# Fitting a minibinder to the loops of a TlpA reductase

A site made largely of loops poses a mixed chemical problem. Greasy side chains lie beside exposed backbone groups, and a binder has to cover the former without stranding the latter away from water. The target here is a TlpA family protein disulfide reductase from Shewanella, and its partner is an 84-residue minibinder. All structures and binding effects are computed, not measured, and may be mistaken.

Target sequence: MKKLLLLLSFMTWGISAAPSLDYQVQNFQGELVSLNEFKGKVVYLDFWASWCGPCRKSFPWMNAMHQKYQQQGLAIVAINLDSDKALAEQFLSKIPADFHIRFDPQADVASQFDLLGMPSSYIFNRQGKLVQKHQGFFEEKSAGYENELVELLKE

Starting binder: SEEKRKIVKKILLEFYDEEYEKNKNNPKLVVLTRKQAIKRIDTLIDNMNVDLFFKFFGSLEELKKELKKYFRVHIGPKPKKDDQ

The predicted pose of the binder on its target:
């Protein structure tokens, strides 16, 4: 069994920089606002763009999660990457979002994340630590995604 | 269209080749192999409404700038070091 050697590796790993909520993104008015405004909540951070097909499929699910769990401390935060906000507005006119929309049109914040695909989602616990990543959105896995959020909300 | 998909793939592979040369010897980064990069590029293109994308970004320079936002050549930085 090689568990002991793995434990030693993990002890030293916690000093490394990792994606966090310590970033500023734009609101609809173009003002810089901090993602730290959501600290204390379980944060489902989603990167999306108007041209992304699966991103359109995740929005109804995110609306449902927002409606179900916002009062228990869930924040759904979807960061748009389109260079022109009008593209995002056109998307949202057809697929409304009840959750938090933010903008990163130069991809300055997105470049600090390991985007493995589109969409990409990152789940932070109430202490602001990254605890889960999802590459893409798959409807058949969405009950599992919800269970991950429910467990984190209990903490 | 299939032709637009080929254009996007060519642009992203050229971007990969340029960035690979810049980063291949950087010990702080895990740089994708070309095979890994192709797989990620193909996945990105499969998730892309290319006809809509080209409707809004007509010049080659605009296309390149926008596409670079959605593809990372490396996985990193990684941890740091343990030490810490």

Each trial edits the incumbent, the best design so far.

## The target's tryptophan loop and the binder's tail

Is Y70H an upgrade? The binder's Tyr70 rests against target Ala49, Trp51, Leu81 and Met118, and hydrogen-bonds to Trp51 and the Leu81 backbone. The prediction is a downgrade. No reliable pose emerges, but histidine may be too polar for this greasy patch.

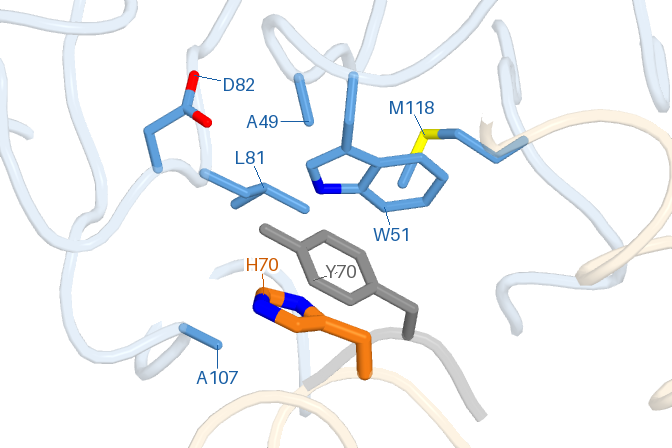
Y70H overlaid on the incumbent's pose, with the old side chain gray, the new one orange, and target residues including Trp51, Leu81 and Met118 blue. Only one of the repeated predictions is pictured each time, with dashes for its possible hydrogen bonds; the text follows the consensus of the predictions, so the two can differ.

How does N49R change affinity? Binder Asn49 forms a backbone-to-backbone hydrogen bond with target Trp51. The edit lowers predicted affinity. Arginine could in principle make the same bond, and without a trustworthy pose the cause stays open.

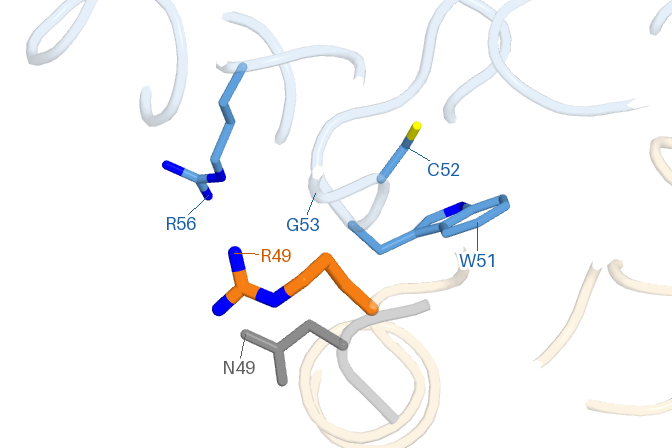
N49R overlaid near target Trp51, Cys52 and Gly53.

How does Q84M fare against the incumbent? Gln84, the binder's last residue, has no lasting contact with the target. The variant is predicted to fare worse. Its placement is uncertain, and the contacts offer no explanation.

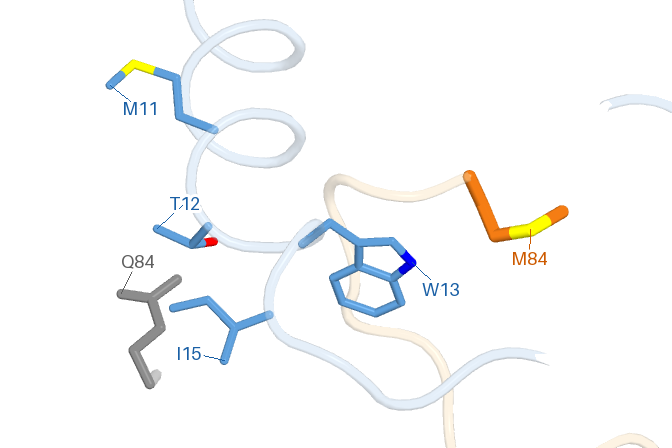
Q84M overlaid near target Met11 and Trp13.

True or false: N47Y weakens binding? Binder Asn47 lies against target Pro54 and hydrogen-bonds to the backbones of Gly53 and Met118. True, modelled binding is weaker. The pose is unresolved, though a bulky ring may not fit so near the target's main chain.

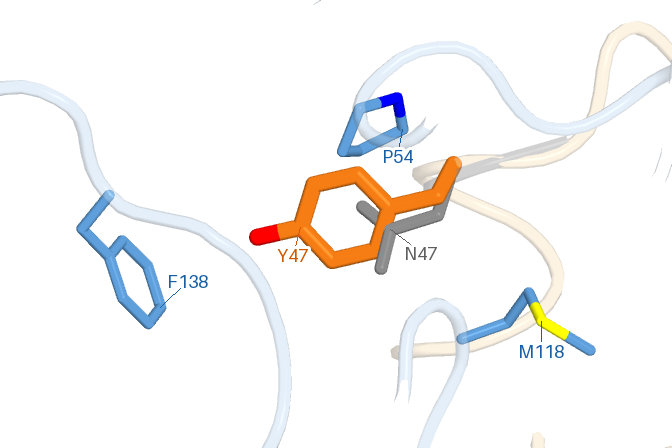
N47Y overlaid near target Pro54, Met118 and Phe138.

Can P79W be regarded as beneficial? Pro79 sits in the binder's tail without a steady target partner. No, it is predicted to be detrimental. No dependable pose results, and no lost proline contact accounts for the drop.

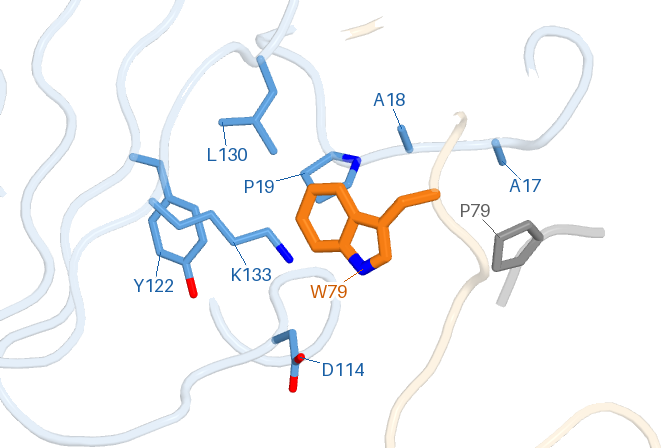
P79W overlaid near target Pro19, Asp114 and Tyr122.

## The binder's helical face

Are N47S, F56Q and E66D together an upgrade? Binder Asn47 meets target Gly53, Pro54 and Met118, while binder Phe56 leans on target Leu87. Binder Glu66 hydrogen-bonds to target Ser83, close to the like-charged Asp82. Yes, the prediction is a large upgrade, and all three edits carry forward.

In a shifted pose, Ser47 keeps the Gly53 backbone bond and nestles against Pro54 and Met118. Gln56 still touches Leu87, and Asp66 bonds to Ser83 without the close approach to Asp82. Binder Arg40 also gains a salt bridge to target Asp114. Less charge repulsion may help, but this trial cannot divide the credit.

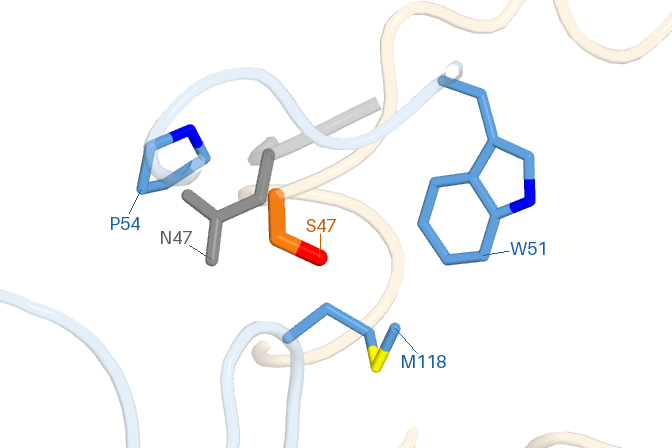
N47S beside target Trp51, Pro54 and Met118.

How do L52I, K69R and P77R together change affinity? Binder Leu52 touches target Trp51, and binder Pro77 touches target Ala17 and Gln112. Binder Lys69 lies along target Ala107, hydrogen-bonding to Ser83 and the backbones of Leu81 and Pro105. Predicted affinity falls sharply. The binder cannot be placed reliably, and no single edit can be blamed.

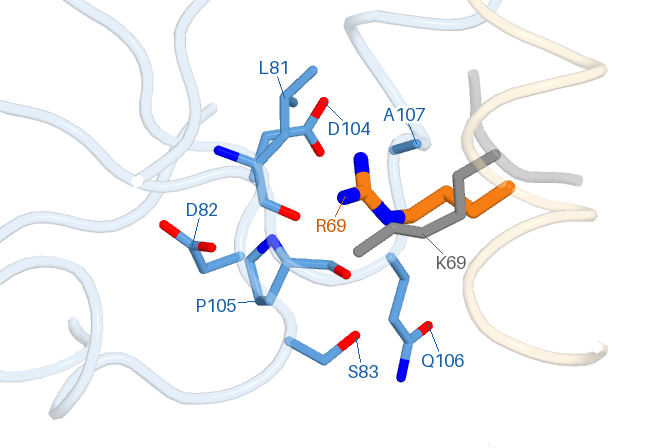
K69R overlaid near target Leu81, Ser83 and Pro105.

How does L44Y fare? Leu44, on binder helix 2, presses against target Trp51. The variant fares worse in the prediction. Tyrosine still reaches Trp51, but binder Arg72 trades its bonds to the target's Ser111 and Phe113 backbones for the Gln106 backbone. The larger ring may nudge the binder into a poorer fit.

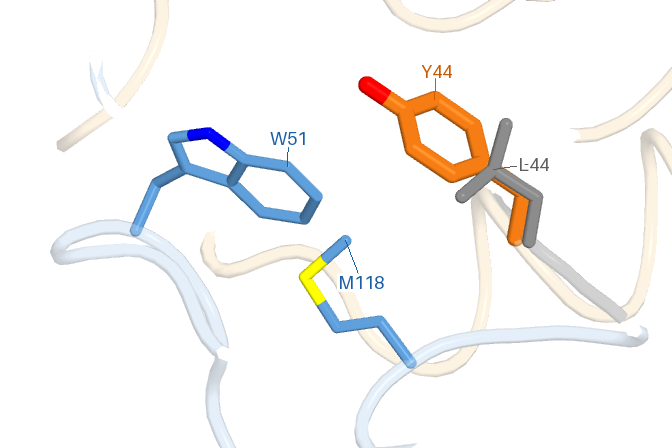
L44Y beside target Trp51 and Met118.

True or false: S47K weakens binding? Binder Ser47 bonds to target Gly53 and touches Pro54 and Met118. True, computed binding is much weaker, with no credible pose. Together with the tyrosine result, this suggests there is little room for a large side chain.

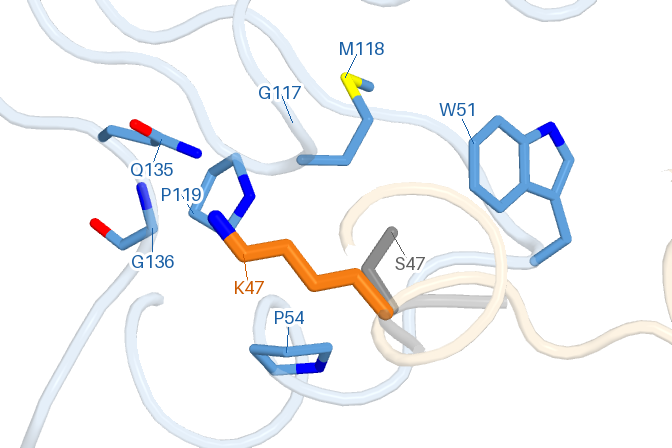
S47K overlaid near target Pro54, Gly117 and Met118.

## Binder helices 3 and 4 and the loop between

Can K69L be regarded as beneficial? Lys69, on binder helix 4, bonds to target Leu81, Ser83 and Pro105 and lies along Ala107. No, it is predicted to be inconsequential, so lysine stays. The pose shifts, and leucine settles against target Gln106 and Ala107. Nonpolar contact may make up for the lost hydrogen bonds.

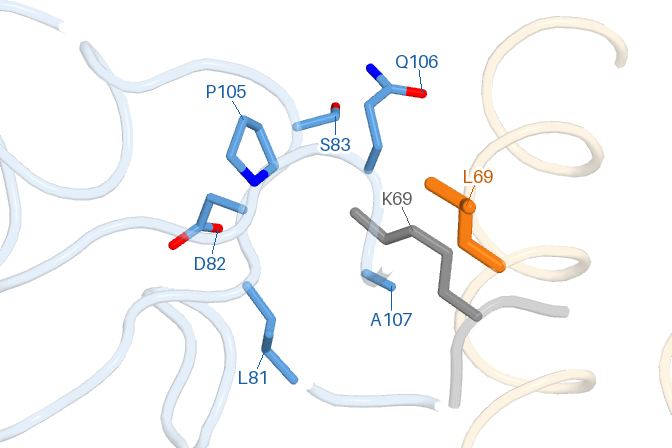
K69L beside target Ser83, Gln106 and Ala107.

Is I75S an upgrade? Ile75, further along that helix, only grazes target Asp114. No, the prediction is more of a sidegrade, and the incumbent stands. Serine is just as marginal a contact, which may explain the indifference, although binder Arg40 slips off target Leu116.

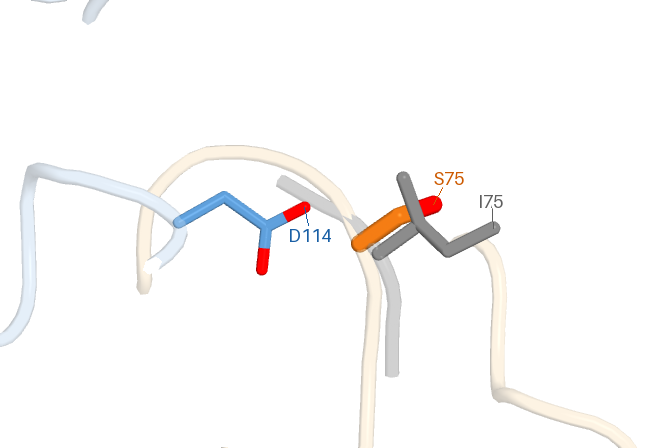
I75S beside target Asp114.

How does F57H change affinity? Phe57, in the loop after binder helix 3, has no persistent target contact. The edit raises predicted affinity and joins the incumbent. Histidine finds no steady partner either, and binder Ser47 loses touch with target Pro54, so the contacts do not explain the gain.

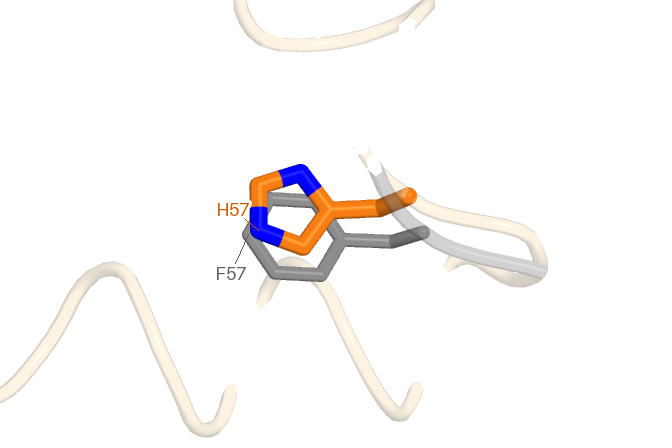
F57H, with no target residue near enough to draw.

How does F53V fare against this incumbent? Phe53, on binder helix 3, rests on target Trp51. The variant is expected to fare worse. Valine still touches Trp51, but binder Leu44 no longer does, and binder Lys78 loses a backbone bond to target Ser111. A smaller side chain probably covers the tryptophan less well.

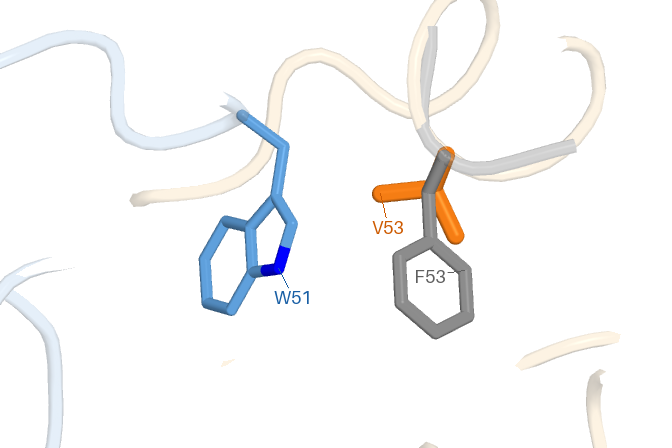
F53V beside target Trp51.

True or false: K69G weakens binding? Binder Lys69 still reaches along target Ala107 to bond with Leu81, Ser83 and Pro105. True, predicted binding is far weaker. Glycine merely brushes Ala107, the pose moves, and binder Arg72 loses its salt bridge to target Asp114. Since leucine is tolerated, the likely problem is lost side-chain bulk, perhaps with a floppier helix.

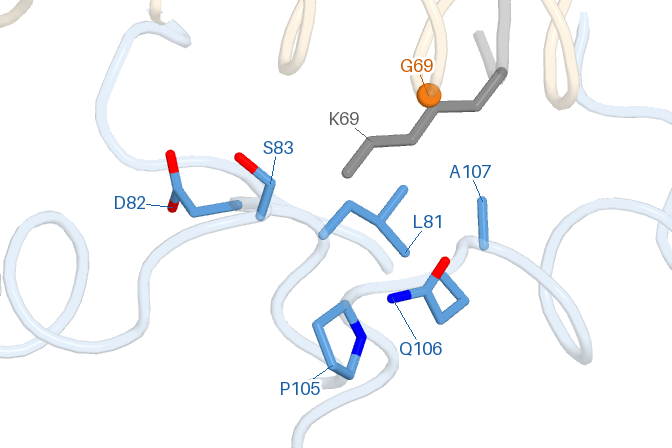
K69G beside target Leu81, Pro105 and Ala107.

Can D66F be regarded as beneficial? Asp66, on binder helix 4, hydrogen-bonds to target Ser83. No, it is modelled as highly detrimental. Phenylalanine meets target Trp51 and Ala107 in a shifted pose, but the Ser83 bond goes, as does the bond from binder Lys69 to target Leu81. The new greasy contact apparently cannot repay the disruption.

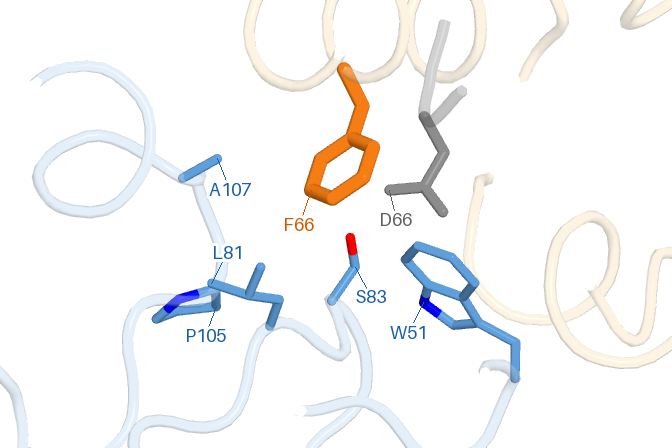
D66F beside target Trp51, Ser83 and Ala107.

## Between the target's Trp51, Leu81 and Leu87

Is Q56F an upgrade? Gln56, on binder helix 3, now hydrogen-bonds to target Ser50 as well as touching Leu87. No, restoring phenylalanine is a large predicted downgrade, with no settled pose. This isolates glutamine's value in the incumbent, plausibly because its amide makes a bond that the ring cannot.

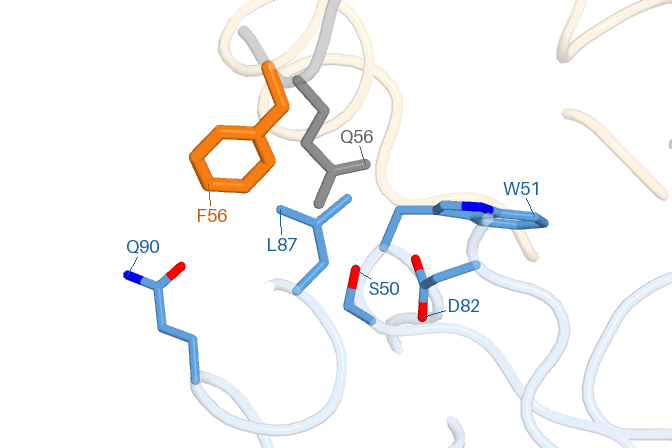
Q56F overlaid near target Ser50, Trp51 and Leu87.

How does Y70R change affinity? Binder Tyr70 contacts target Trp51, Leu81 and Met118, with its hydrogen bonds intact. Computed affinity drops steeply. The pose is uncertain, but pushing a charge into this hydrophobic patch is probably costly.

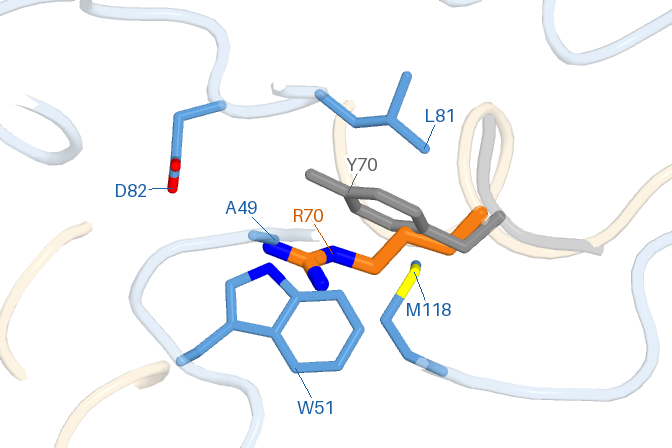
Y70R overlaid near target Trp51, Leu81 and Met118.

How does Q56L fare? Binder Gln56 spans target Ser50 and Leu87. The variant is predicted to fare worse. Leucine touches target Trp51 and Leu87 but cannot hydrogen-bond to Ser50. As with phenylalanine, extra grease seems a poor substitute for the amide.

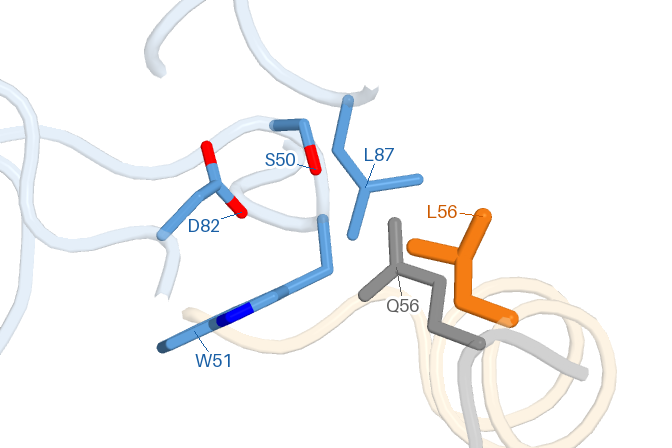
Q56L beside target Ser50, Trp51 and Leu87.

True or false: Y70L weakens binding? Binder Tyr70 sits among target Trp51, Leu81 and Met118, hydrogen-bonding to Trp51 and the Leu81 backbone. False, predicted binding is stronger, and the edit is kept.

Leucine contacts only Trp51, which binder Leu52 releases as the pose shifts. Binder Lys69 and Arg72 now engage target Gln106, and binder Val73 meets target Ala110. Given the histidine and arginine results, hydrophobic character seems to matter more here than hydrogen bonding.

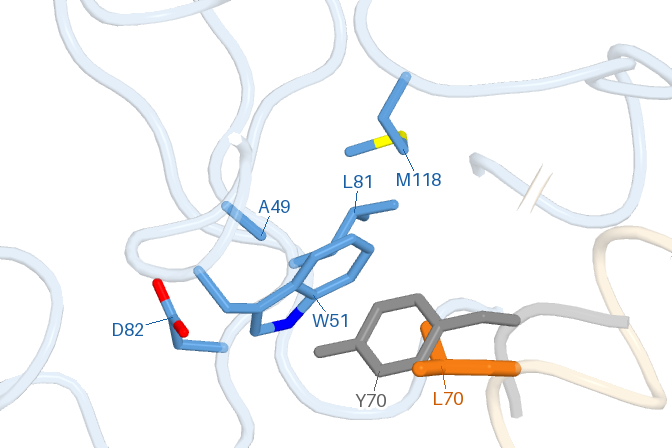
Y70L beside target Trp51, Leu81 and Met118.

## The whole interface

The best design of the series carries N47S, F56Q, F57H, E66D and Y70L. It is predicted to bind far better than the start, and its interface is modelled with confidence.

Final binder: SEEKRKIVKKILLEFYDEEYEKNKNNPKLVVLTRKQAIKRIDTLIDSMNVDLFFKQHGSLEELKKDLKKLFRVHIGPKPKKDDQ

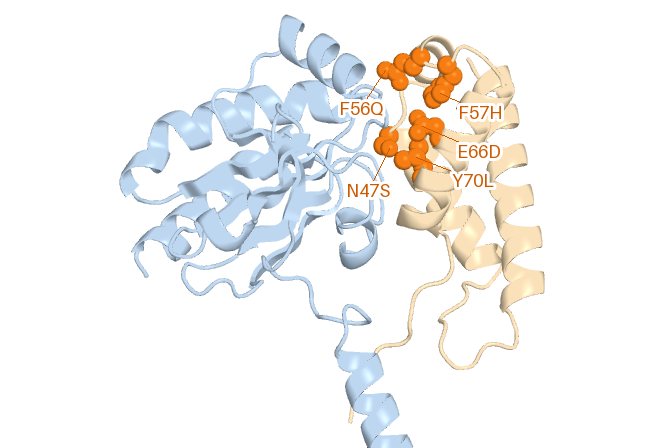
The final complex, with the target pale blue, the binder pale orange, and side chains that differ from the start as orange spheres.

The predictions favor a hydrophobic collar around target Trp51, built from binder Leu44, Met48, Phe53 and Leu70. Size matters within it: leucine outranks tyrosine at 44 and 70, while phenylalanine outranks valine at 53. Next door, binder Ser47 and Asn49 pair their backbones with target Gly53 and Trp51, and position 47 appears to need a small side chain.

Around that core, they favor glutamine at binder position 56 for target Ser50, and aspartate over phenylalanine at 66 for target Ser83. Binder position 69 needs a substantial side chain, with lysine and leucine about equal. On the other flank, binder Arg40 pairs with target Asp114, while binder Arg72, Val73 and His74 follow the target stretch from Gln106 to Met118, though no trial tests those positions.

The predictions argue against large residues at binder position 47, arginine at 49, greasy replacements at 56 or 66, glycine at 69, and histidine or arginine at 70.